Interviewer: An aspartate sits in a loop just ahead of a strand in our target, an IPExxxVDY family protein.

Target: MIGKLKQRSIEKIYNKTIDKKVNKNHNLNKVQKVLILLDNESLENVMIANLVNVLSFKKESIDVLVYKEFLKKEDISPLFFTKKDIGLNASLKSDNLKNFVRNDYDLLINYIKTPNLYTNMITLLSKANLKAGFADIDDRLYDIVVADEGLNEAVLNKELKKYLTILNKI

Starting nanobody: QVQLVESGGGLVQAGGSLRLSCAASGSTLRKYAIGWYRQAPGKQRELVAAILLRATTFYADSVKGRFTLSRDNAKNTVYLQMNSLKPEDTAVYYCNVIGSSDYWGQGTQVTVSS

A model of the two together, with the target as the first chain:
């Protein structure tokens, strides 16, 4: 009952917020500060290496936020968040999550293949100037979508390089 | 598969204005990032302005403050409003989907006389 009420309240805020007009005029600032969203912490090093090699980002300029369905006792990382970190009316219960969401990233990349209301809500709330992700999840979240039936991260990064190069952001 | 047709070019005095149109058929423009490009004689084609899915816009420094992009999804059209035109804005103007490299229309000629 309580979890259903929380979910309903978050859905209401999501639907109210998602269709708001974005009035950003992005000048020619290069992408320097990046947030990536993962659902598996084992992908962290591989994704960072790929972003450094393919998009020429600096390793120290990439922040990682990992969604976990459940936290085990050995899961001690400030990079993890769960649905418990998001409360009624999409309130953020974690100071660390608040910091990631409110930080002025140049680019957010969402690699989560099985997204949910909570991961979509974090993507929506993020202050990142550009947001990129896979098509057909909720395209309204993103400035750049990449269609790939396999949801392949390498395909996403390759296509993202094309967009950022054309827009003179890298 | 979306098809794009440019229009609205012409001859104009320096300081004048033109409004270019990028009309789409075959699919809705709502899901595409659209760029306006220009190519002056003997020069490389360059991106002038772009409008992304959430209506986020980008402008080249040479046109910032003078050119304005907008999207009209009901008319399936992207507009480039060009104000305070200068002779160096003289070029053929093209619109295209960002990330597409295979198809370019005939473009629309803009000529700015001094």
């Amino acid at each position: 009952m309580i979890g259903k009420l929380k979910q309903r309240s978050i859905e209401k805020i999501y639907n109210k917020t998602i269709d708001k007009k974005v009035n950003k005029n992005h000048n020619l600032n290069k992408v320097q500060k990046v947030l990536i969203l993962l659902d598996n912490e084992s992908l962290e090093n591989v994704m960072i290496a790929n972003l450094v090699n393919v998009l020429s980002f600096k390793k120290e300029s990439i922040d990682v936020l990992v969604y976990k369905e459940f936290l085990k006792k050995e899961d001690i990382s400030p990079l993890f968040f769960t649905k418990k970190d998001i409360g009624l009316n999409a309130s953020l219960k974690s100071d660390n999550l608040k910091n990631f969401v409110r930080n002025d990233y140049d680019l957010l990349i969402n690699y989560i293949k099985t997204p949910n209301l909570y991961t979509n809500m974090i993507t929506l709330l993020s202050k990142a100037n550009l947001k990129a992700g896979f098509a057909d999840i909720d395209d309204r979240l993103y400035d750049i979508v990449v269609a790939d039936e396999g949801l392949n991260e390498a395909v996403l990064n390759k296509e993202l390089k094309k967009y950022l190069t054309i827009l003179n952001k890298i | 598969q979306v098809q794009l047709v440019e229009s609205g070019g012409g001859l104009v005095q320096a300081g004048g204005s033109l409004r270019l149109s990028c009309a789409a058929s075959g699919s809705t423009l709502r899901k595409y990032a659209i760029g306006w490009y220009r190519q002056a004689p003997g020069k490389q084609r360059e991106l002038v302005a772009a409008i992304l899915l959430r209506a986020t816009t980008f402008y080249a420094d040479s046109v910032k403050g003078r050119f304005t992009l907008s999207r009209d999804n009901a008319k399936n059209t992207v507009y480039l409003q060009m104000n305070s035109l200068k002779p160096e804005d003289t070029a053929v103007y093209y619109c295209n989907v960002i990330g597409s490299s295979d198809y370019w229309g005939q473009g629309t000629q803009v000529t700015v006389s001094s």

How do they meet?

Designer: Every structure and outcome here is computed, and nothing is measured. Numbering runs sequentially along each chain, without an antibody scheme. That aspartate, Asp143, faces the binder's CDR2 loop and forms a salt bridge with its Arg54. CDR3 lies against a target helix bearing Tyr163 and Ile166.

Interviewer: Does swapping the binder's arginine 54 to leucine and threonine 57 to isoleucine weaken its hold?

Designer: Yes, the predicted hold is reduced. No reliable pose emerges. Leucine cannot make the salt bridge, and Thr57 had a backbone hydrogen bond to the target's His26, but either swap could be responsible.

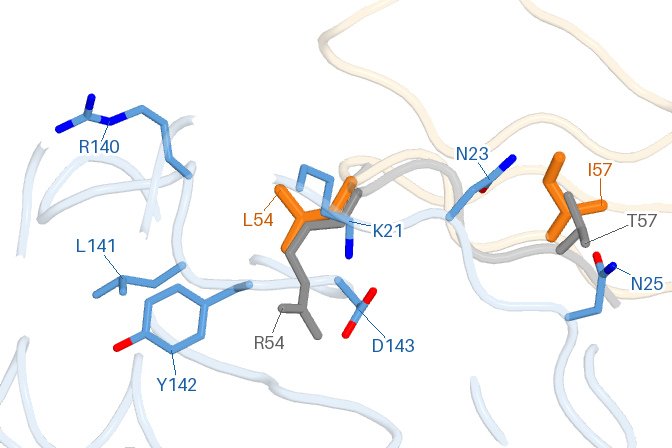
Arginine 54 to leucine and threonine 57 to isoleucine near target Asn25, Tyr142 and Asp143, with old side chains gray, new ones orange and target residues blue. Throughout, dashed lines are the polar contacts of just the one model drawn; the discussion ignores those that don't recur across predictions.

Interviewer: I only have budget for improvements. Does serine 101 to glutamate qualify?

Designer: It doesn't; predicted binding is about flat. Neither side chain makes lasting target contact from this CDR3 position.

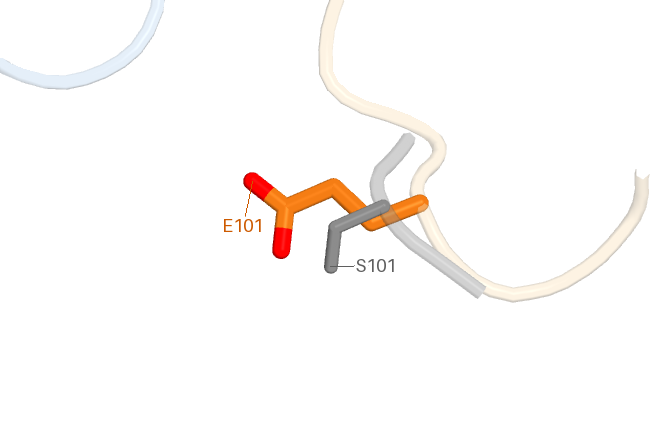
Serine 101 to glutamate, with no target residue close enough to draw.

Interviewer: Is the mutant with threonine 28 to proline and phenylalanine 58 to threonine a better binder than the current lead?

Designer: Yes, it's predicted to be far better, and takes over. In CDR2, Phe58 lay against the target's Leu130, Leu167 and Lys169. The smaller, polar Thr58 hydrogen-bonds to Lys169 and, along with binder Thr56, touches target Leu28. Binder position 28, in CDR1, stays off the interface, though this pair cannot apportion the credit.

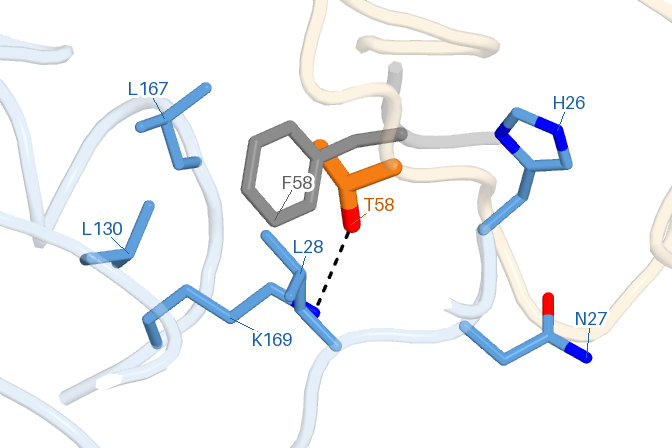
Phenylalanine 58 to threonine near target Leu28, Leu130, Leu167 and Lys169.

Interviewer: Do leucine 29 to valine and alanine 55 to aspartate loosen the hold?

Designer: No, the modelled hold becomes firmer, and both carry forward. Neither position, in CDR1 or CDR2, touches the target consistently before or after, so contacts don't explain it.

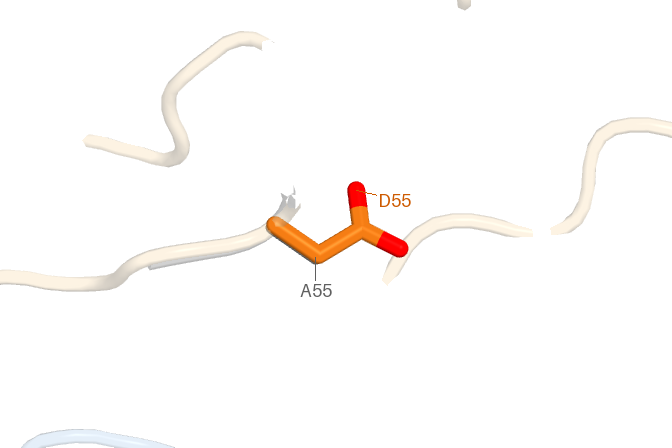
Alanine 55 to aspartate, with no target residue within drawing range.

Interviewer: Does glycine 99 to leucine earn a place?

Designer: It does; predicted binding goes up, making this the current lead. In CDR3, glycine offered a backbone hydrogen bond to the target's Lys162. Leucine instead nestles against Lys162, Tyr163 and Ile166, while binder Ile98 loses touch with Ile166. Covering that greasy helix face probably outweighs the losses.

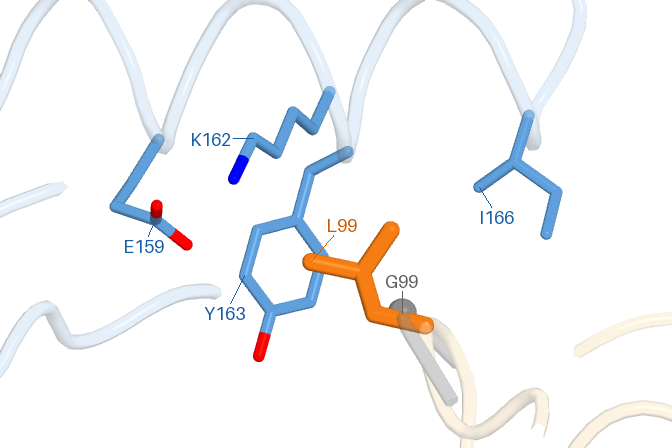
Glycine 99 to leucine beside target Lys162, Tyr163 and Ile166.

Interviewer: Do leucine 52 to glutamate and arginine 54 to asparagine make a better binder?

Designer: No, a far poorer one is predicted, with no dependable pose. Leu52 touched the target's Asp143 and Leu167. Putting a negative charge there while removing the salt bridge plausibly repels Asp143.

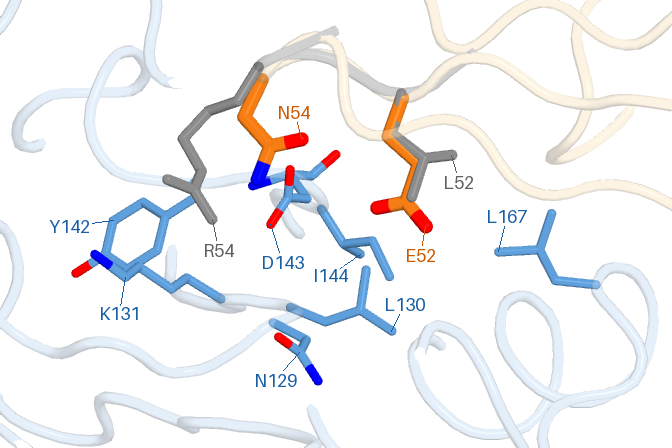
Leucine 52 to glutamate and arginine 54 to asparagine, overlaid on the earlier pose, near target Lys131, Asp143 and Leu167.

Interviewer: Does leucine 53 to phenylalanine reduce the hold?

Designer: Yes, sharply, in the prediction. Like leucine, it touches the target's Asp143 and Val145 and keeps a backbone hydrogen bond to Asp143, so those contacts don't explain the drop. Binder Arg54 trades target Lys131 for Arg140, hinting that the ring disturbs CDR2.

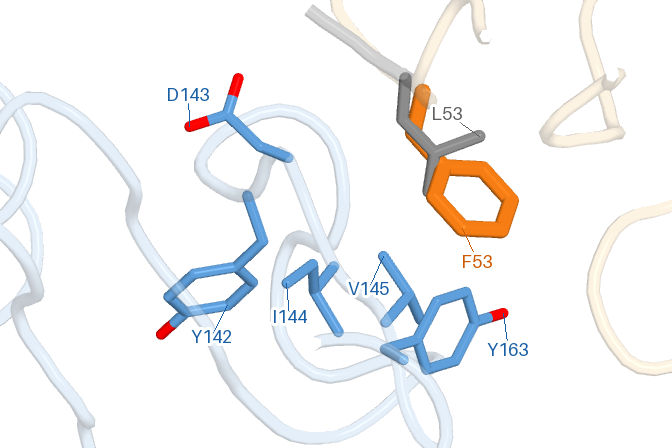
Leucine 53 to phenylalanine near target Asp143 and Val145.

Interviewer: Do aspartate 55 to glutamine and threonine 58 to glutamate make the cut?

Designer: They don't; computed binding goes down. Position 55 only grazes the target's Lys21 either way. Glu58 turns the hydrogen bond with target Lys169 into a salt bridge, but binder Thr56 loses target Leu28. Despite new contacts from binder Tyr37 and Thr57, the charge pair doesn't guarantee a gain.

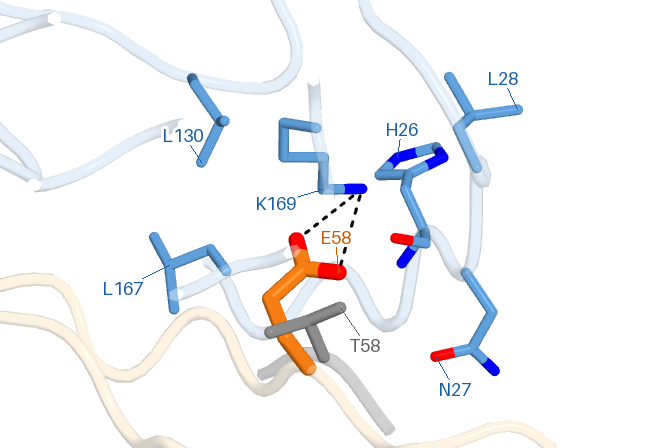
Threonine 58 to glutamate near target Leu28 and Lys169.

Interviewer: Is the leucine 53 to valine mutant better than the current lead?

Designer: No, it's expected to bind far more poorly. Valine merely brushes the target's Asp143, losing the backbone hydrogen bond and Val145, and binder Thr58 slips from target Lys169 toward Leu167. Being greasy seems insufficient without leucine's shape.

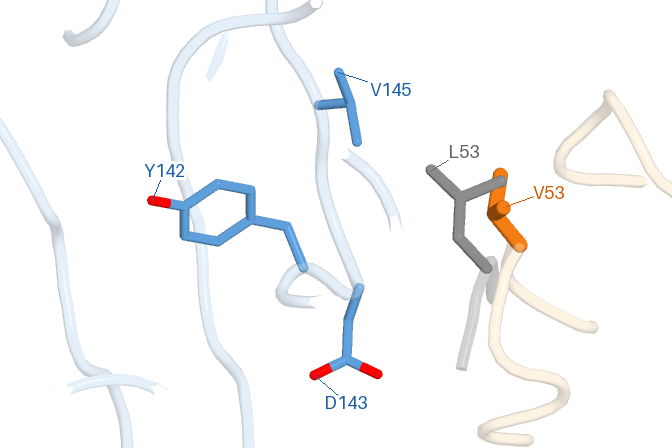
Leucine 53 to valine near target Asp143 and Val145.

Interviewer: Does reverting threonine 58 to phenylalanine weaken the hold?

Designer: Yes, the predicted hold drops. The ring gives up the hydrogen bond to the target's Lys169 and rests on Leu167, which binder Leu47, in the framework, no longer touches. This single swap supports threonine's own contribution.

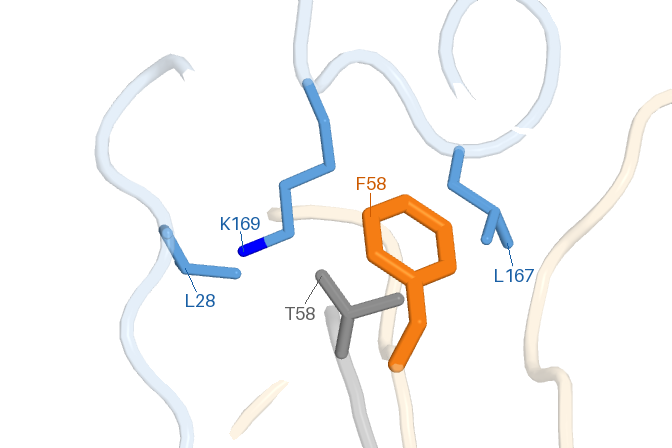
Threonine 58 to phenylalanine near target Leu167 and Lys169.

Interviewer: Does arginine 54 to histidine qualify?

Designer: It doesn't; predicted binding falls steeply. Arginine lay along the target's Lys131, Leu141 and Tyr142 and paired with Asp143, despite Lys131's like charge. Histidine instead touches Asp139 and Arg140, hydrogen-bonding to Asp139's backbone. Shorter and mostly neutral, it apparently cannot replace the salt bridge.

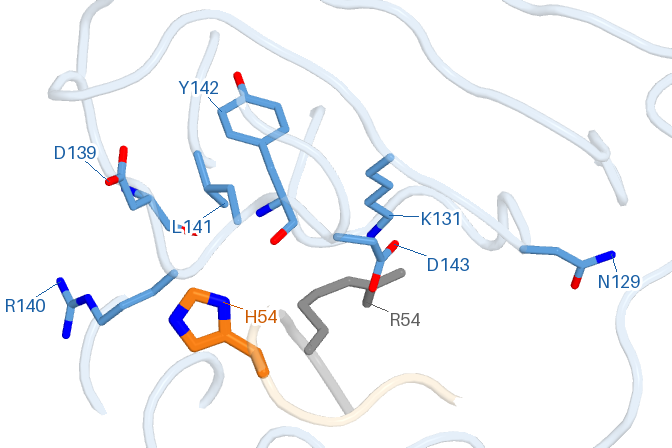
Arginine 54 to histidine near target Asp139, Arg140 and Asp143.

Interviewer: Does alanine 33 to isoleucine give a better binder?

Designer: Yes, it's predicted to be better and becomes the current lead. Alanine made no regular contact from CDR1, whereas isoleucine reaches the target's Ile144 and Tyr163. Binder Leu52 and Leu53 now meet Ile144 too, and Ile98 regains Ile166. It probably fills a hydrophobic gap between strand and helix.

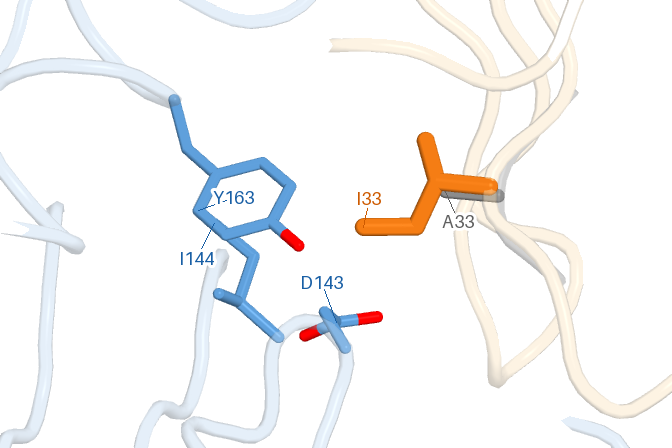
Alanine 33 to isoleucine near target Ile144 and Tyr163.

Interviewer: Do leucine 53 to methionine and threonine 58 to glycine reduce the hold?

Designer: Yes, the modelled hold is greatly reduced, and the pose becomes uncertain. Glycine has no hydroxyl for the target's Lys169, and flexible methionine may fit Ile144 and Val145 less snugly. Their effects can't be separated.

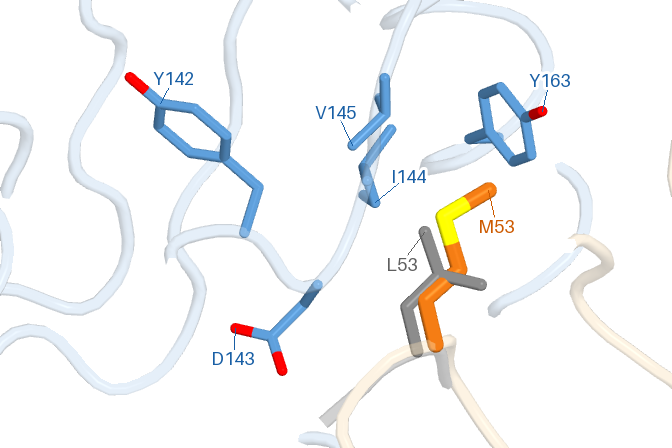
Leucine 53 to methionine near target Asp143, Ile144 and Val145.

Interviewer: Are leucine 53 to isoleucine and arginine 54 to tryptophan worth the budget?

Designer: They aren't; predicted binding plunges, leaving no trustworthy pose. Both original residues gripped the target's Asp143. Tryptophan lacks the charge, and isoleucine branches next to the backbone, as valine does, so either could hurt.

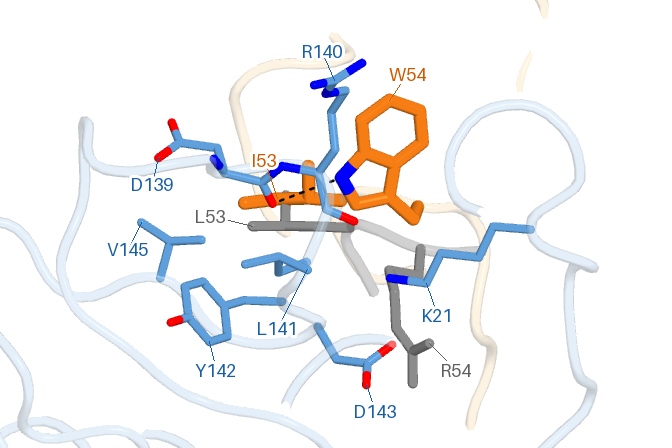
Leucine 53 to isoleucine and arginine 54 to tryptophan near target Tyr142, Asp143 and Val145.

Interviewer: Is the mutant with tyrosine 59 to tryptophan and leucine 99 to phenylalanine better than the current lead?

Designer: No, it's predicted to be poorer. In CDR2, Trp59 keeps the backbone hydrogen bond to the target's Asn27 and adds contact with His26 and Asn27. Phe99 touches the same helix residues as leucine, but binder Ile98 loses target Ile166. Crowding is possible, though neither swap is isolated.

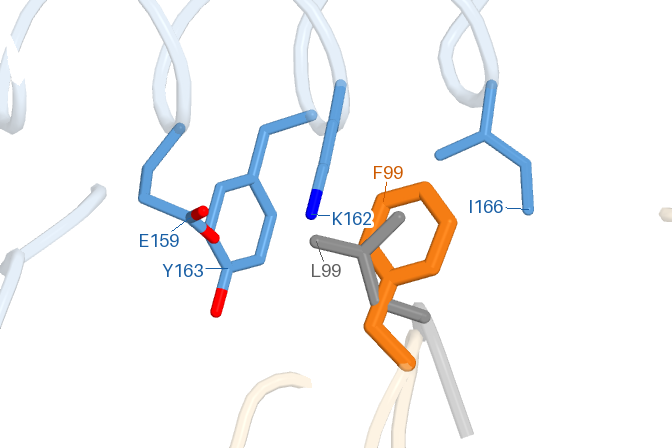
Leucine 99 to phenylalanine beside target Lys162, Tyr163 and Ile166.

Interviewer: Which design comes out best overall?

Designer: The one carrying Pro28, Val29, Ile33, Asp55, Thr58 and Leu99. It is predicted to bind far better than the start, with a confidently modelled interface.

Final sequence: QVQLVESGGGLVQAGGSLRLSCAASGSPVRKYIIGWYRQAPGKQRELVAAILLRDTTTYADSVKGRFTLSRDNAKNTVYLQMNSLKPEDTAVYYCNVILSSDYWGQGTQVTVSS

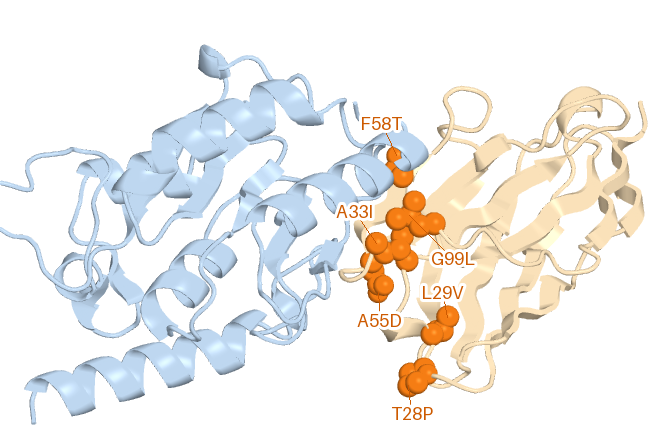
The final complex, with the target pale blue, the binder pale orange and changed side chains as orange spheres.

Interviewer: What does this target want from a binder?

Designer: The predictions favor a CDR2 built around the target's Asp143: Arg54 for the salt bridge, Leu53 for the backbone hydrogen bond and strand contact, Thr56 for another hydrogen bond, and Leu52 alongside. They favor small, polar Thr58 beside target Lys169, and aliphatic side chains at binder positions 33, 98 and 99 to cover target Ile144, Tyr163 and Ile166. They argue against removing the charge at 54, reshaping Leu53 even conservatively, or putting phenylalanine at 58.